# Swapping side chains in a nanobody against a SnoaL-like domain-containing protein

Target, a SnoaL-like domain-containing protein: MTRSPADLMRVNLLEVFNEPDPVRRAAVIAENYAEDVVWHEPDRVNHGRTEFVRRAAELLAETPDWAFRPAGPASGLDDIGHLGFEFGPVGRPPVVTGMDIARTDNGVIVELYTIVTEAPQP

Starting nanobody, numbered sequentially along the chain: QVQLQESGGGLVQAGGSLRLSCAASGITLSRYYMAWYRQTPGKQRERIAIIDLYGDIDYVDSVKGRFTISRDDAKNTMYLQMNSLIPEDTAVYYCNLWTRDGLRKVEFWGRGTQVTVSS

Predicted complex (target, then binder):
Amino acid sequence: MTRSPADLMRVNLLEVFNEPDPVRRAAVIAENYAEDVVWHEPDRVNHGRTEFVRRAAELLAETPDWAFRPAGPASGLDDIGHLGFEFGPVGRPPVVTGMDIARTDNGVIVELYTIVTEAPQP
Amino acid sequence: QVQLQESGGGLVQAGGSLRLSCAASGITLSRYYMAWYRQTPGKQRERIAIIDLYGDIDYVDSVKGRFTISRDDAKNTMYLQMNSLIPEDTAVYYCNLWTRDGLRKVEFWGRGTQVTVSS
């Protein structure tokens, strides 16, 4: 049976971006993301599962004591999912706050947009 | 342009003290993790003191109790007070700042200042 857009947003945040094991992370990506998935970050675009896996691993490795946390409930409308997030050291106030928005198709994420709403200004 | 200017290094006898400064321009220090690193020839650069984004401070065991990291927001300057220096403290000392701009890690390094502790 197909996962809803809201369920996919929870999978994305909790089972990909909060999964420290790269093998498990890659498996979740293979199951829940289109082969041609496109992940848009504020400063870069990642094309396909291979780039997605590499970038997710890089991001998590840069700050291994940080974690993503949900900010509010996951939601969906038609084939679009939304989930707010916080990112920062575990047990401390967040450093980065934002949201993920995804377009889904038949139970997989096909496009993912990560939008940052608060972060330290340089 | 972001610029980091280290000062305060030099030659000092064992048991003596030095105060290193890292003056920053083009950024606000309190929005960054702030750290001092040191490097001896043939070894990897190591972080010895840090102030995190919450103002919490940590040190490696080899300098704990002898070195003090601090920040002066009015001067936009980070300091390392080094007391009870020993020859093993001889190294090039670097200031380091980093933060995240969105999901991108942003990091700056000073050019380093030599500290030499004679026996």
């Amino acid at each position: 049976m197909t996962r809803s857009p809201a369920d996919l947003m929870r999978v994305n945040l909790l089972e990909v971006f909060n999964e420290p094991d790269p093998v498990r992370r890659a498996a979740v990506i293979a199951e829940n993301y289109a082969e041609d998935v496109v992940w848009h970050e504020p400063d870069r675009v990642n094309h396909g599962r291979t780039e997605f896996v590499r970038r997710a691993a890089e991001l998590l490795a840069e700050t291994p004591d940080w974690a993503f946390r949900p900010a509010g409930p996951a939601s969906g409308l038609d084939d679009i999912g939304h989930l707010g997030f916080e990112f920062g050291p575990v047990g401390r106030p967040p450093v980065v706050t934002g949201m993920d928005i995804a377009r889904t198709d038949n139970g997989v994420i096909v496009e993912l947009y990560t939008i940052v709403t608060e972060a330290p200004q340089p | 342009q972001v610029q980091l200017q280290e000062s305060g290094g030099g030659l000092v006898q064992a048991g003596g003290s030095l105060r290193l400064s890292c003056a920053a321009s083009g950024i606000t220090l309190s929005r960054y993790y702030m750290a001092w690193y040191r490097q001896t020839p043939g070894k990897q650069r190591e972080r010895i003191a840090i102030i995190d984004l919450y103002g919490d401070i940590d040190y490696v065991d080899s300098v704990k109790g002898r070195f003090t990291i601090s920040r002066d927001d009015a001067k936009n300057t980070m300091y390392l007070q080094m007391n009870s220096l020993i020859p093993e403290d001889t190294a090039v000392y670097y200031c380091n700042l980093w933060t995240r701009d969105g999901l991108r890690k942003v990091e700056f390094w000073g050019r380093g200042t030599q500290v030499t502790v004679s026996s």

All structures, and the effects of all swaps, are computed predictions rather than measurements.

## Round 1: Y54->S, G102->L, R104->K

The starting nanobody is the first parent. Its CDR2 residue Y54 rests on target P89, R92 and P93, hydrogen-bonding to the P93 backbone. In CDR3, G102 grazes target V96, V116 and A119, and R104 forms a salt bridge with target D43. What do these swaps do?

Prediction: The effect is strongly negative, and the parent stays. No reliable binding pose emerges. Lost ring packing at 54 or crowding at 102 could be responsible.

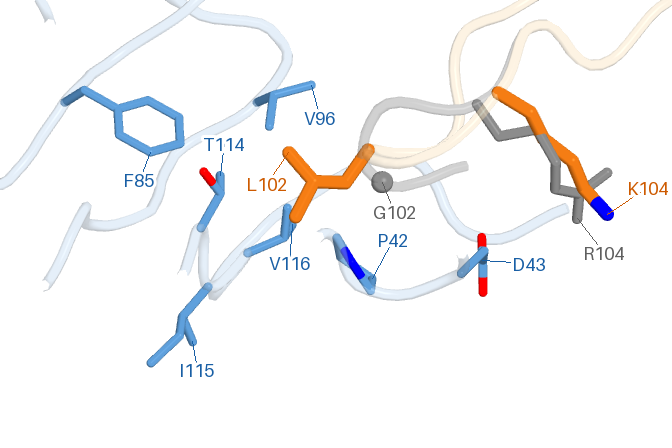
G102->L and R104->K overlaid on the parent's pose near target D43, V96 and V116, with old side chains gray, new ones orange and target residues blue. Only one of the repeated predictions is pictured each time, with dashes for its possible hydrogen bonds; some don't hold up in repeat predictions, and the text doesn't count them.

## Round 2: G102->N

Binder G102 has no side chain and only skims target V96, V116 and A119. How does an asparagine fare here?

Prediction: Predicted affinity is higher, and this variant becomes the parent. N102 lies against target P42 and V116 and hydrogen-bonds to target D43. Its amide probably fills spare room while offering the acid a partner. Elsewhere, binder R100 gains contact with target V96, while binder Y33 loses its hydrogen bond to target W66.

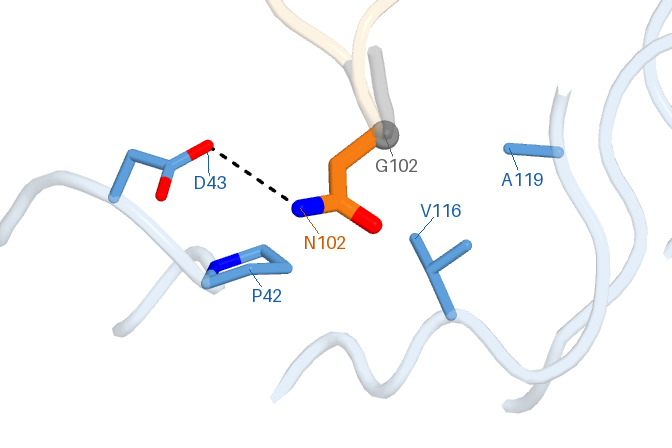
G102->N beside target P42, D43, V116 and A119.

## Round 3: Y33->F, M34->V, K105->L

In CDR1, binder Y33 leans on target W66, while M34 has no lasting target contact. In CDR3, K105 lies against target E62. What follows from removing a hydroxyl, adding a branch and dropping a charge?

Prediction: The swaps are predicted to weaken binding greatly and are discarded. F33 and L105 keep the same partners, and V34 stays off the target, so these contacts do not explain the drop. Position 34 usually faces the nanobody core, where valine might support the loop poorly.

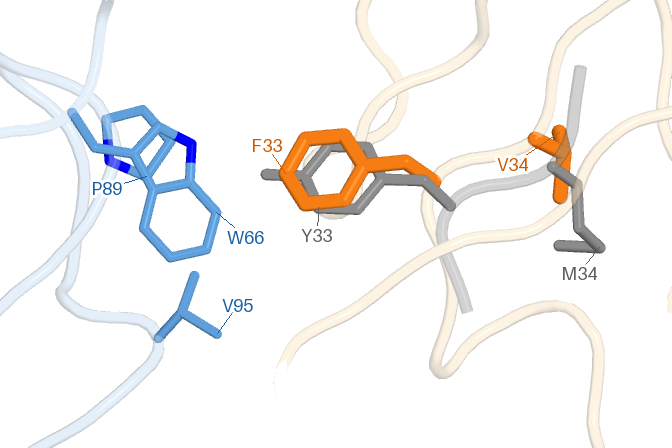
Y33->F and M34->V with target W66, P89 and V95.

## Round 4: Y54->W, W98->I, R100->I

Binder Y54 meets the target loop around P93, and binder W98 covers target T63 and W66. Binder R100 pairs with target E62, hydrogen-bonds to T63 and the L59 backbone, and touches W66 and V96. How do a larger ring and two isoleucines compare?

Prediction: Predicted affinity is much lower, so the parent is unchanged. W54 still packs against the loop but lacks the backbone hydrogen bond. I98 loses steady contact, and I100 touches target T63 and W66 without any polar bonds. Losing both the ring at 98 and the arginine's network is a plausible cause.

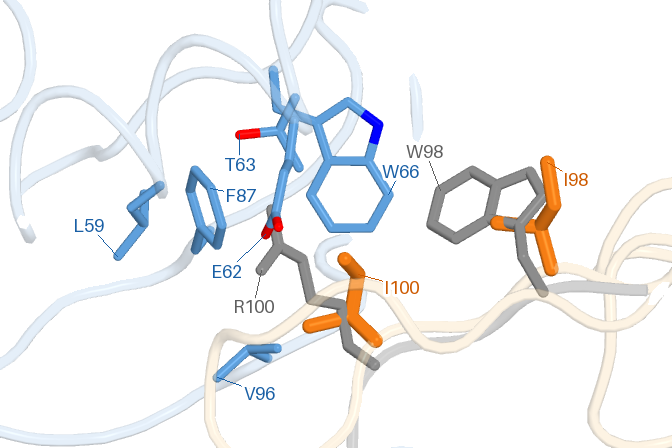
R100->I and W98->I near target L59, E62, T63 and W66.

## Round 5: Y33->F, W98->F, K105->L

Binder Y33 and W98 both touch target W66, with W98 also on target T63, and binder K105 adjoins target E62. What happens when both rings become phenylalanine and the lysine becomes leucine?

Prediction: The predicted effect is positive, and all three swaps enter the parent. F33 reaches target P89 and V95 as well as W66, while F98 and L105 retain the old partners. Binder framework residue R47 gains a salt bridge to target D65.

The smaller rings may fit together better on this largely nonpolar patch. Round 3 shares two of these swaps, so the difference could reflect adding F98, keeping M34, or both.

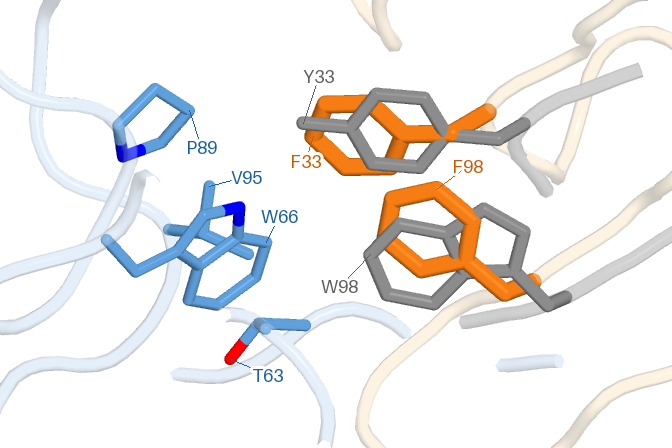
Y33->F and W98->F against target T63, W66, P89 and V95.

## Round 6: F33->Y, F98->E, L103->V

Binder F33 and F98 share target W66. Binder L103 nestles against target E41, F87 and T114, and its backbone hydrogen-bonds to target R55. What comes of a restored hydroxyl, an acid and a shorter branch?

Prediction: Binding is predicted to weaken sharply, and the parent stands. The variant has no dependable pose. Glutamate is probably a poor substitute for a ring beside target W66, and valine may not reach as far as leucine.

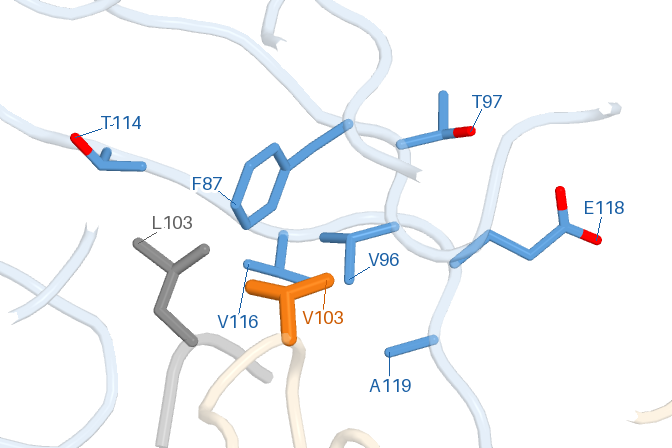
L103->V overlaid on the parent's pose near target F87, V96 and T114.

## Round 7: R100->Y

Binder R100 bonds to target E62, T63 and the L59 backbone and lies along W66, F87 and V96, but it also sits near the target's positive R55. How does an uncharged aromatic compare?

Prediction: Predicted affinity is far lower, and R100 is kept. No trustworthy pose shows where the tyrosine goes. This single swap suggests that arginine's salt bridge and hydrogen bonds outweigh any repulsion from target R55, although the rigid ring may also fit badly.

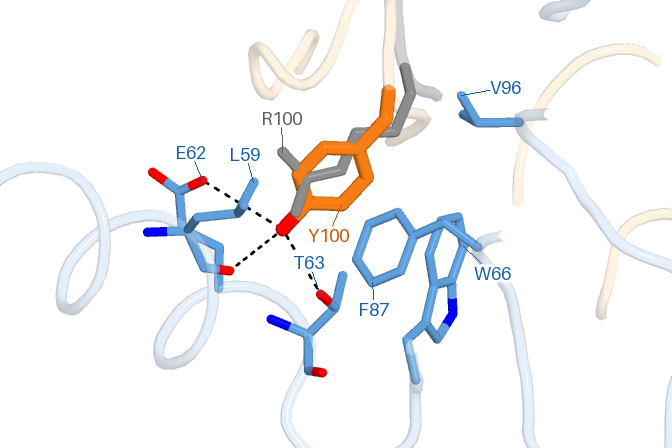
R100->Y among target L59, E62, T63, W66 and F87.

## Round 8: L53->I

Binder L53, in CDR2, touches target P120. Does moving its branch point matter?

Prediction: Predicted affinity is essentially unchanged, and the parent keeps leucine. I53 contacts target V95 instead, and binder Y32 picks up target P122. One nonpolar contact seems to stand in for another.

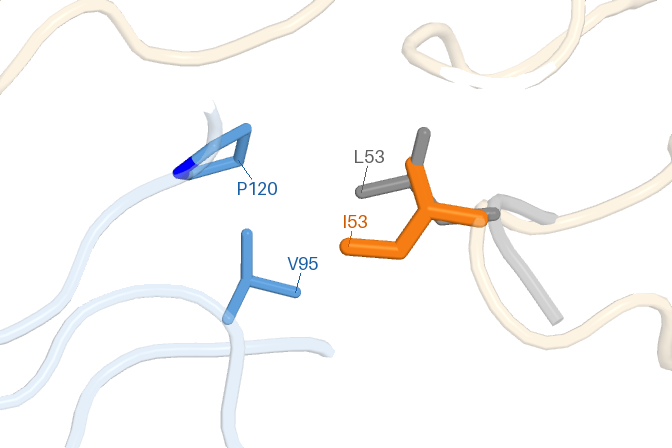
L53->I with target V95 and P120.

## Round 9: F33->R, D58->E, N102->S

Binder F33 sits on target W66, P89 and V95, binder D58 brushes target R92, and binder N102 meets target P42 and V116. What do a positive charge, a longer acid and a smaller polar group bring?

Prediction: The predicted effect is heavily negative, and none is retained. R33 and E58 make no stable target contact, and S102 keeps only target P42. Binder F98 also comes off target W66, so disrupted aromatic packing is a likely contributor.

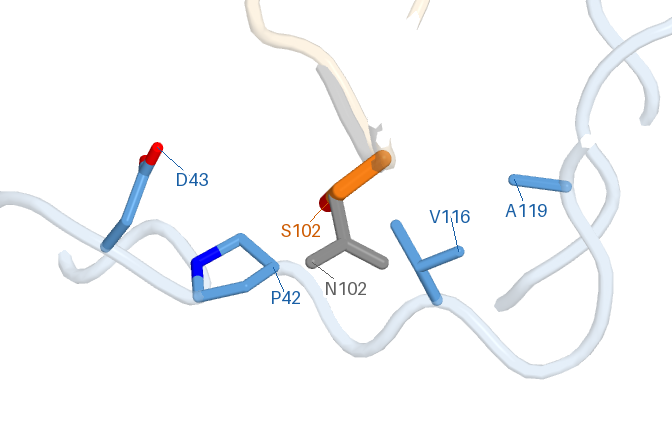
N102->S near target P42, D43 and V116.

## Round 10: Y54->Q, D56->E, D101->S

In this parent, binder Y54 hydrogen-bonds to the backbone of target P94, binder D56 forms a salt bridge with target R92, and binder D101 rests on target P122. What is the effect of changing all three?

Prediction: The swaps are predicted to strengthen binding, giving a new parent. Q54 and E56 only graze target P93 and R92, respectively. S101 stays on target P122, joined by binder Y32.

The contacts do not readily explain the gain. Removing the charge at 101 might lower the cost of shedding water there, but no swap is tested alone.

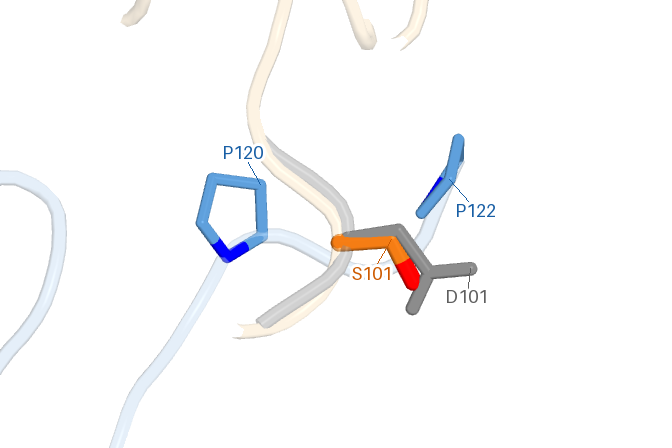
D101->S beside target P120 and P122.

## Round 11: Y32->F, R100->Y, S101->N

Binder Y32 and S101 both touch target P122, while binder R100 bonds to target L59, E62 and T63. How does tyrosine at 100 behave with these accompanying swaps?

Prediction: Predicted affinity falls steeply, and the parent remains. The variant cannot be placed with confidence. R100->Y does similar damage alone in round 7, so it may suffice here, leaving the other swaps hard to judge.

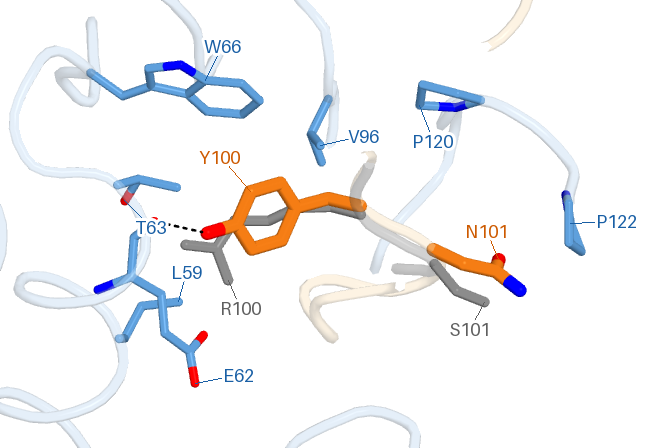
R100->Y and S101->N with target E62, T63, W66 and P122.

## Round 12: F33->V, D52->Y, T99->M

Binder F33 spans target W66, P89 and V95, binder D52 just reaches target R92, and binder T99 contacts target P122. What if the first shrinks and the others grow?

Prediction: A large negative effect is predicted, and the swaps are dropped. The nanobody adopts a different pose, with V33 on target G91, Y52 on target G91, R92 and P93, and M99 on target V90. These contacts apparently cannot replace the parent's fit around target W66.

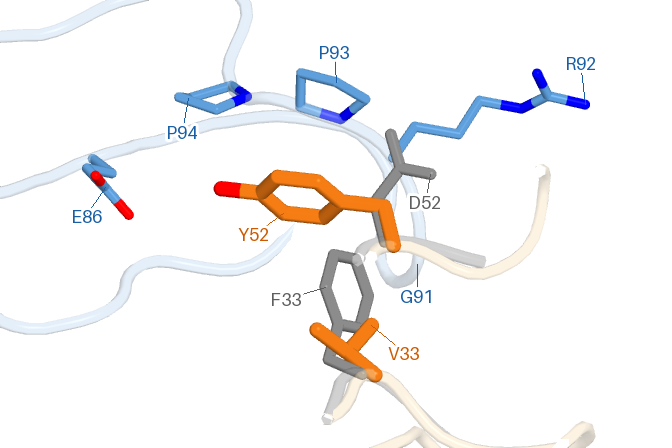
D52->Y and F33->V near target G91, R92 and P93, with the parent overlaid on the variant's pose.

## Round 13: F33->S, D58->R, L103->M

Binder F33 covers the target's W66 patch, binder D58 skims target R92, and binder L103 presses on target F87 and T114. How do serine, a reversed charge and a flexible methionine fare?

Prediction: Binding is predicted to be much weaker, so the parent carries on. With no convincing pose, the cause is uncertain. Serine would leave the nonpolar patch uncovered, and R58 might repel target R92.

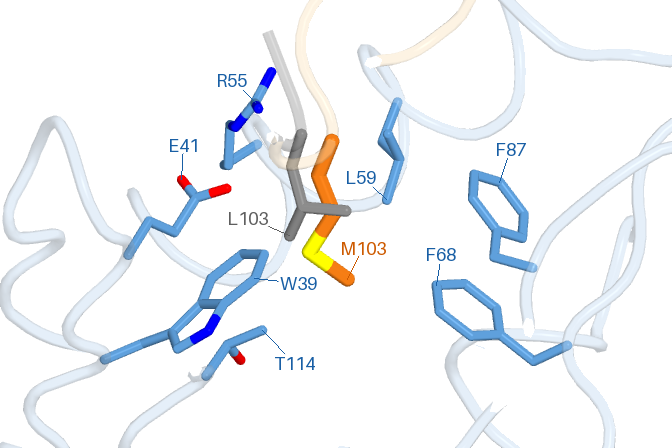
L103->M among target E41, R55, F87 and T114.

## Round 14: R31->Y, D58->W, R100->Q

Binder R31 lightly touches target Q121 and P122, and binder D58 is at the edge of target R92. Binder R100 pairs with target E62. What do two peripheral rings and a neutral amide do?

Prediction: Predicted affinity is far lower, and the variant is set aside. Neither ring settles on the target. Q100 keeps target T63 and W66 but loses E62, F87 and the L59 backbone. Binder F98 and N102 also lose contacts, suggesting that CDR3 loosens without the long, charged arginine.

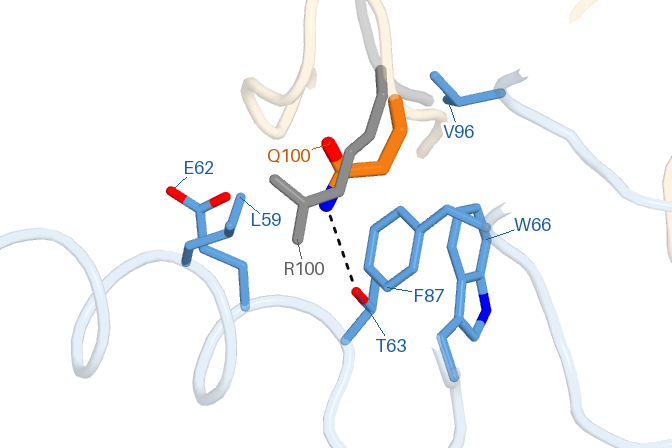
R100->Q near target L59, E62, T63 and W66.

## Round 15: S101->R

Binder S101 lies against P122, the last residue of the target chain. What does a long, positive side chain do here?

Prediction: This swap alone is predicted to weaken binding severely, and serine stays. No reliable pose is found. Since both aspartate and serine are accommodated, arginine may be too bulky or carry an unsuitable charge.

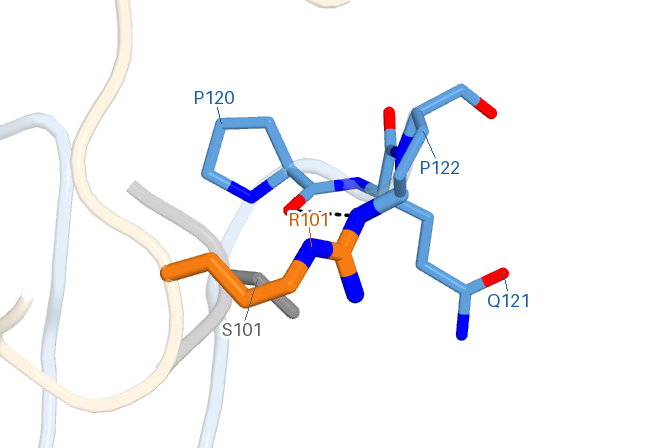
S101->R beside target P120, Q121 and P122.

## Round 16: D52->R, D58->M, L105->I

Binder D52 and D58 make only glancing contact with target R92, while binder L105 leans on target E62. What follows from replacing both acids and rebranching the leucine?

Prediction: The predicted effect is strongly negative, leaving the parent in place. The pose is too uncertain to read. The acids may complement target R92 even at a distance, whereas R52 could repel it.

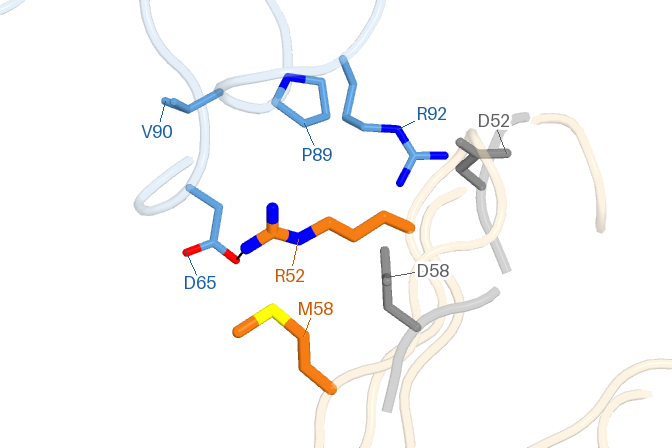
D52->R and D58->M with target D65, P89, V90 and R92.

## Round 17: R100->T, L103->M, R104->Y

Binder R100 bonds to target L59, E62 and T63, binder L103 rests on target F87 and T114, and binder R104 brushes target D43. How does CDR3 respond to these swaps?

Prediction: Predicted affinity is much lower, and the parent is retained. There is no dependable pose to inspect. Threonine is probably too short to reproduce the R100 network, though the other swaps may contribute.

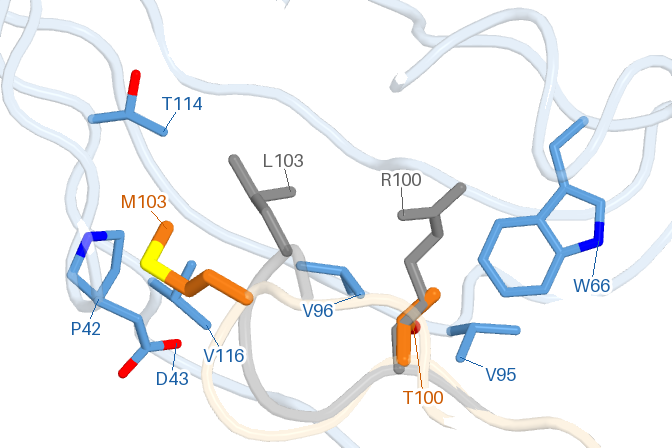
R100->T and L103->M overlaid on the parent's pose near target D43, W66, V96 and T114.

## The resulting design

The best design comes from round 10 and carries Y33->F, Y54->Q, D56->E, W98->F, D101->S, G102->N and K105->L. Its predicted affinity is far higher than the starting nanobody's, and its interface is modelled with confidence.

Final sequence: QVQLQESGGGLVQAGGSLRLSCAASGITLSRYFMAWYRQTPGKQRERIAIIDLQGEIDYVDSVKGRFTISRDDAKNTMYLQMNSLIPEDTAVYYCNLFTRSNLRLVEFWGRGTQVTVSS

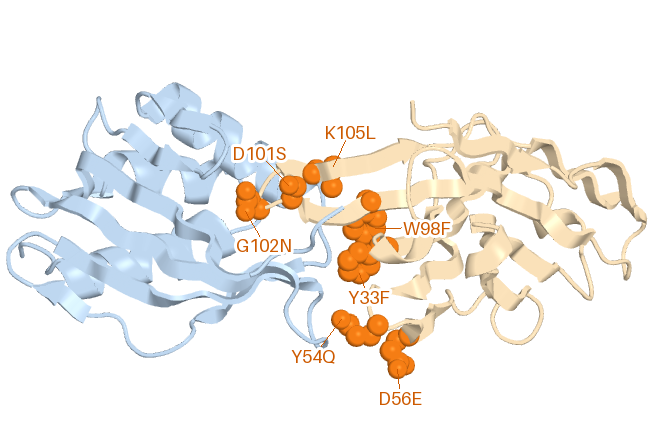
The whole final complex, with the target pale blue, the binder pale orange and side chains that differ from the start as orange spheres.

## What this target wants from a binder

The predictions favor a CDR3 that combines polar bonds with close packing. Single swaps give the clearest support to arginine at 100, reaching target E62, T63 and the L59 backbone, and asparagine at 102, beside target P42, D43 and V116.

They also favor phenylalanines at binder 33 and 98 around target W66, leucine at 103 against target F87 and T114, and a small residue at 101 by target P122, although this evidence comes mostly from combined swaps. Binder 53 accepts leucine or isoleucine, and the original polar bonds at 54 and 56 appear dispensable.

The predictions argue against replacing binder R100 or placing arginine at 101. Less certainly, they discourage removing the rings at 33 and 98, changing binder M34, or bringing positive charge near target R92.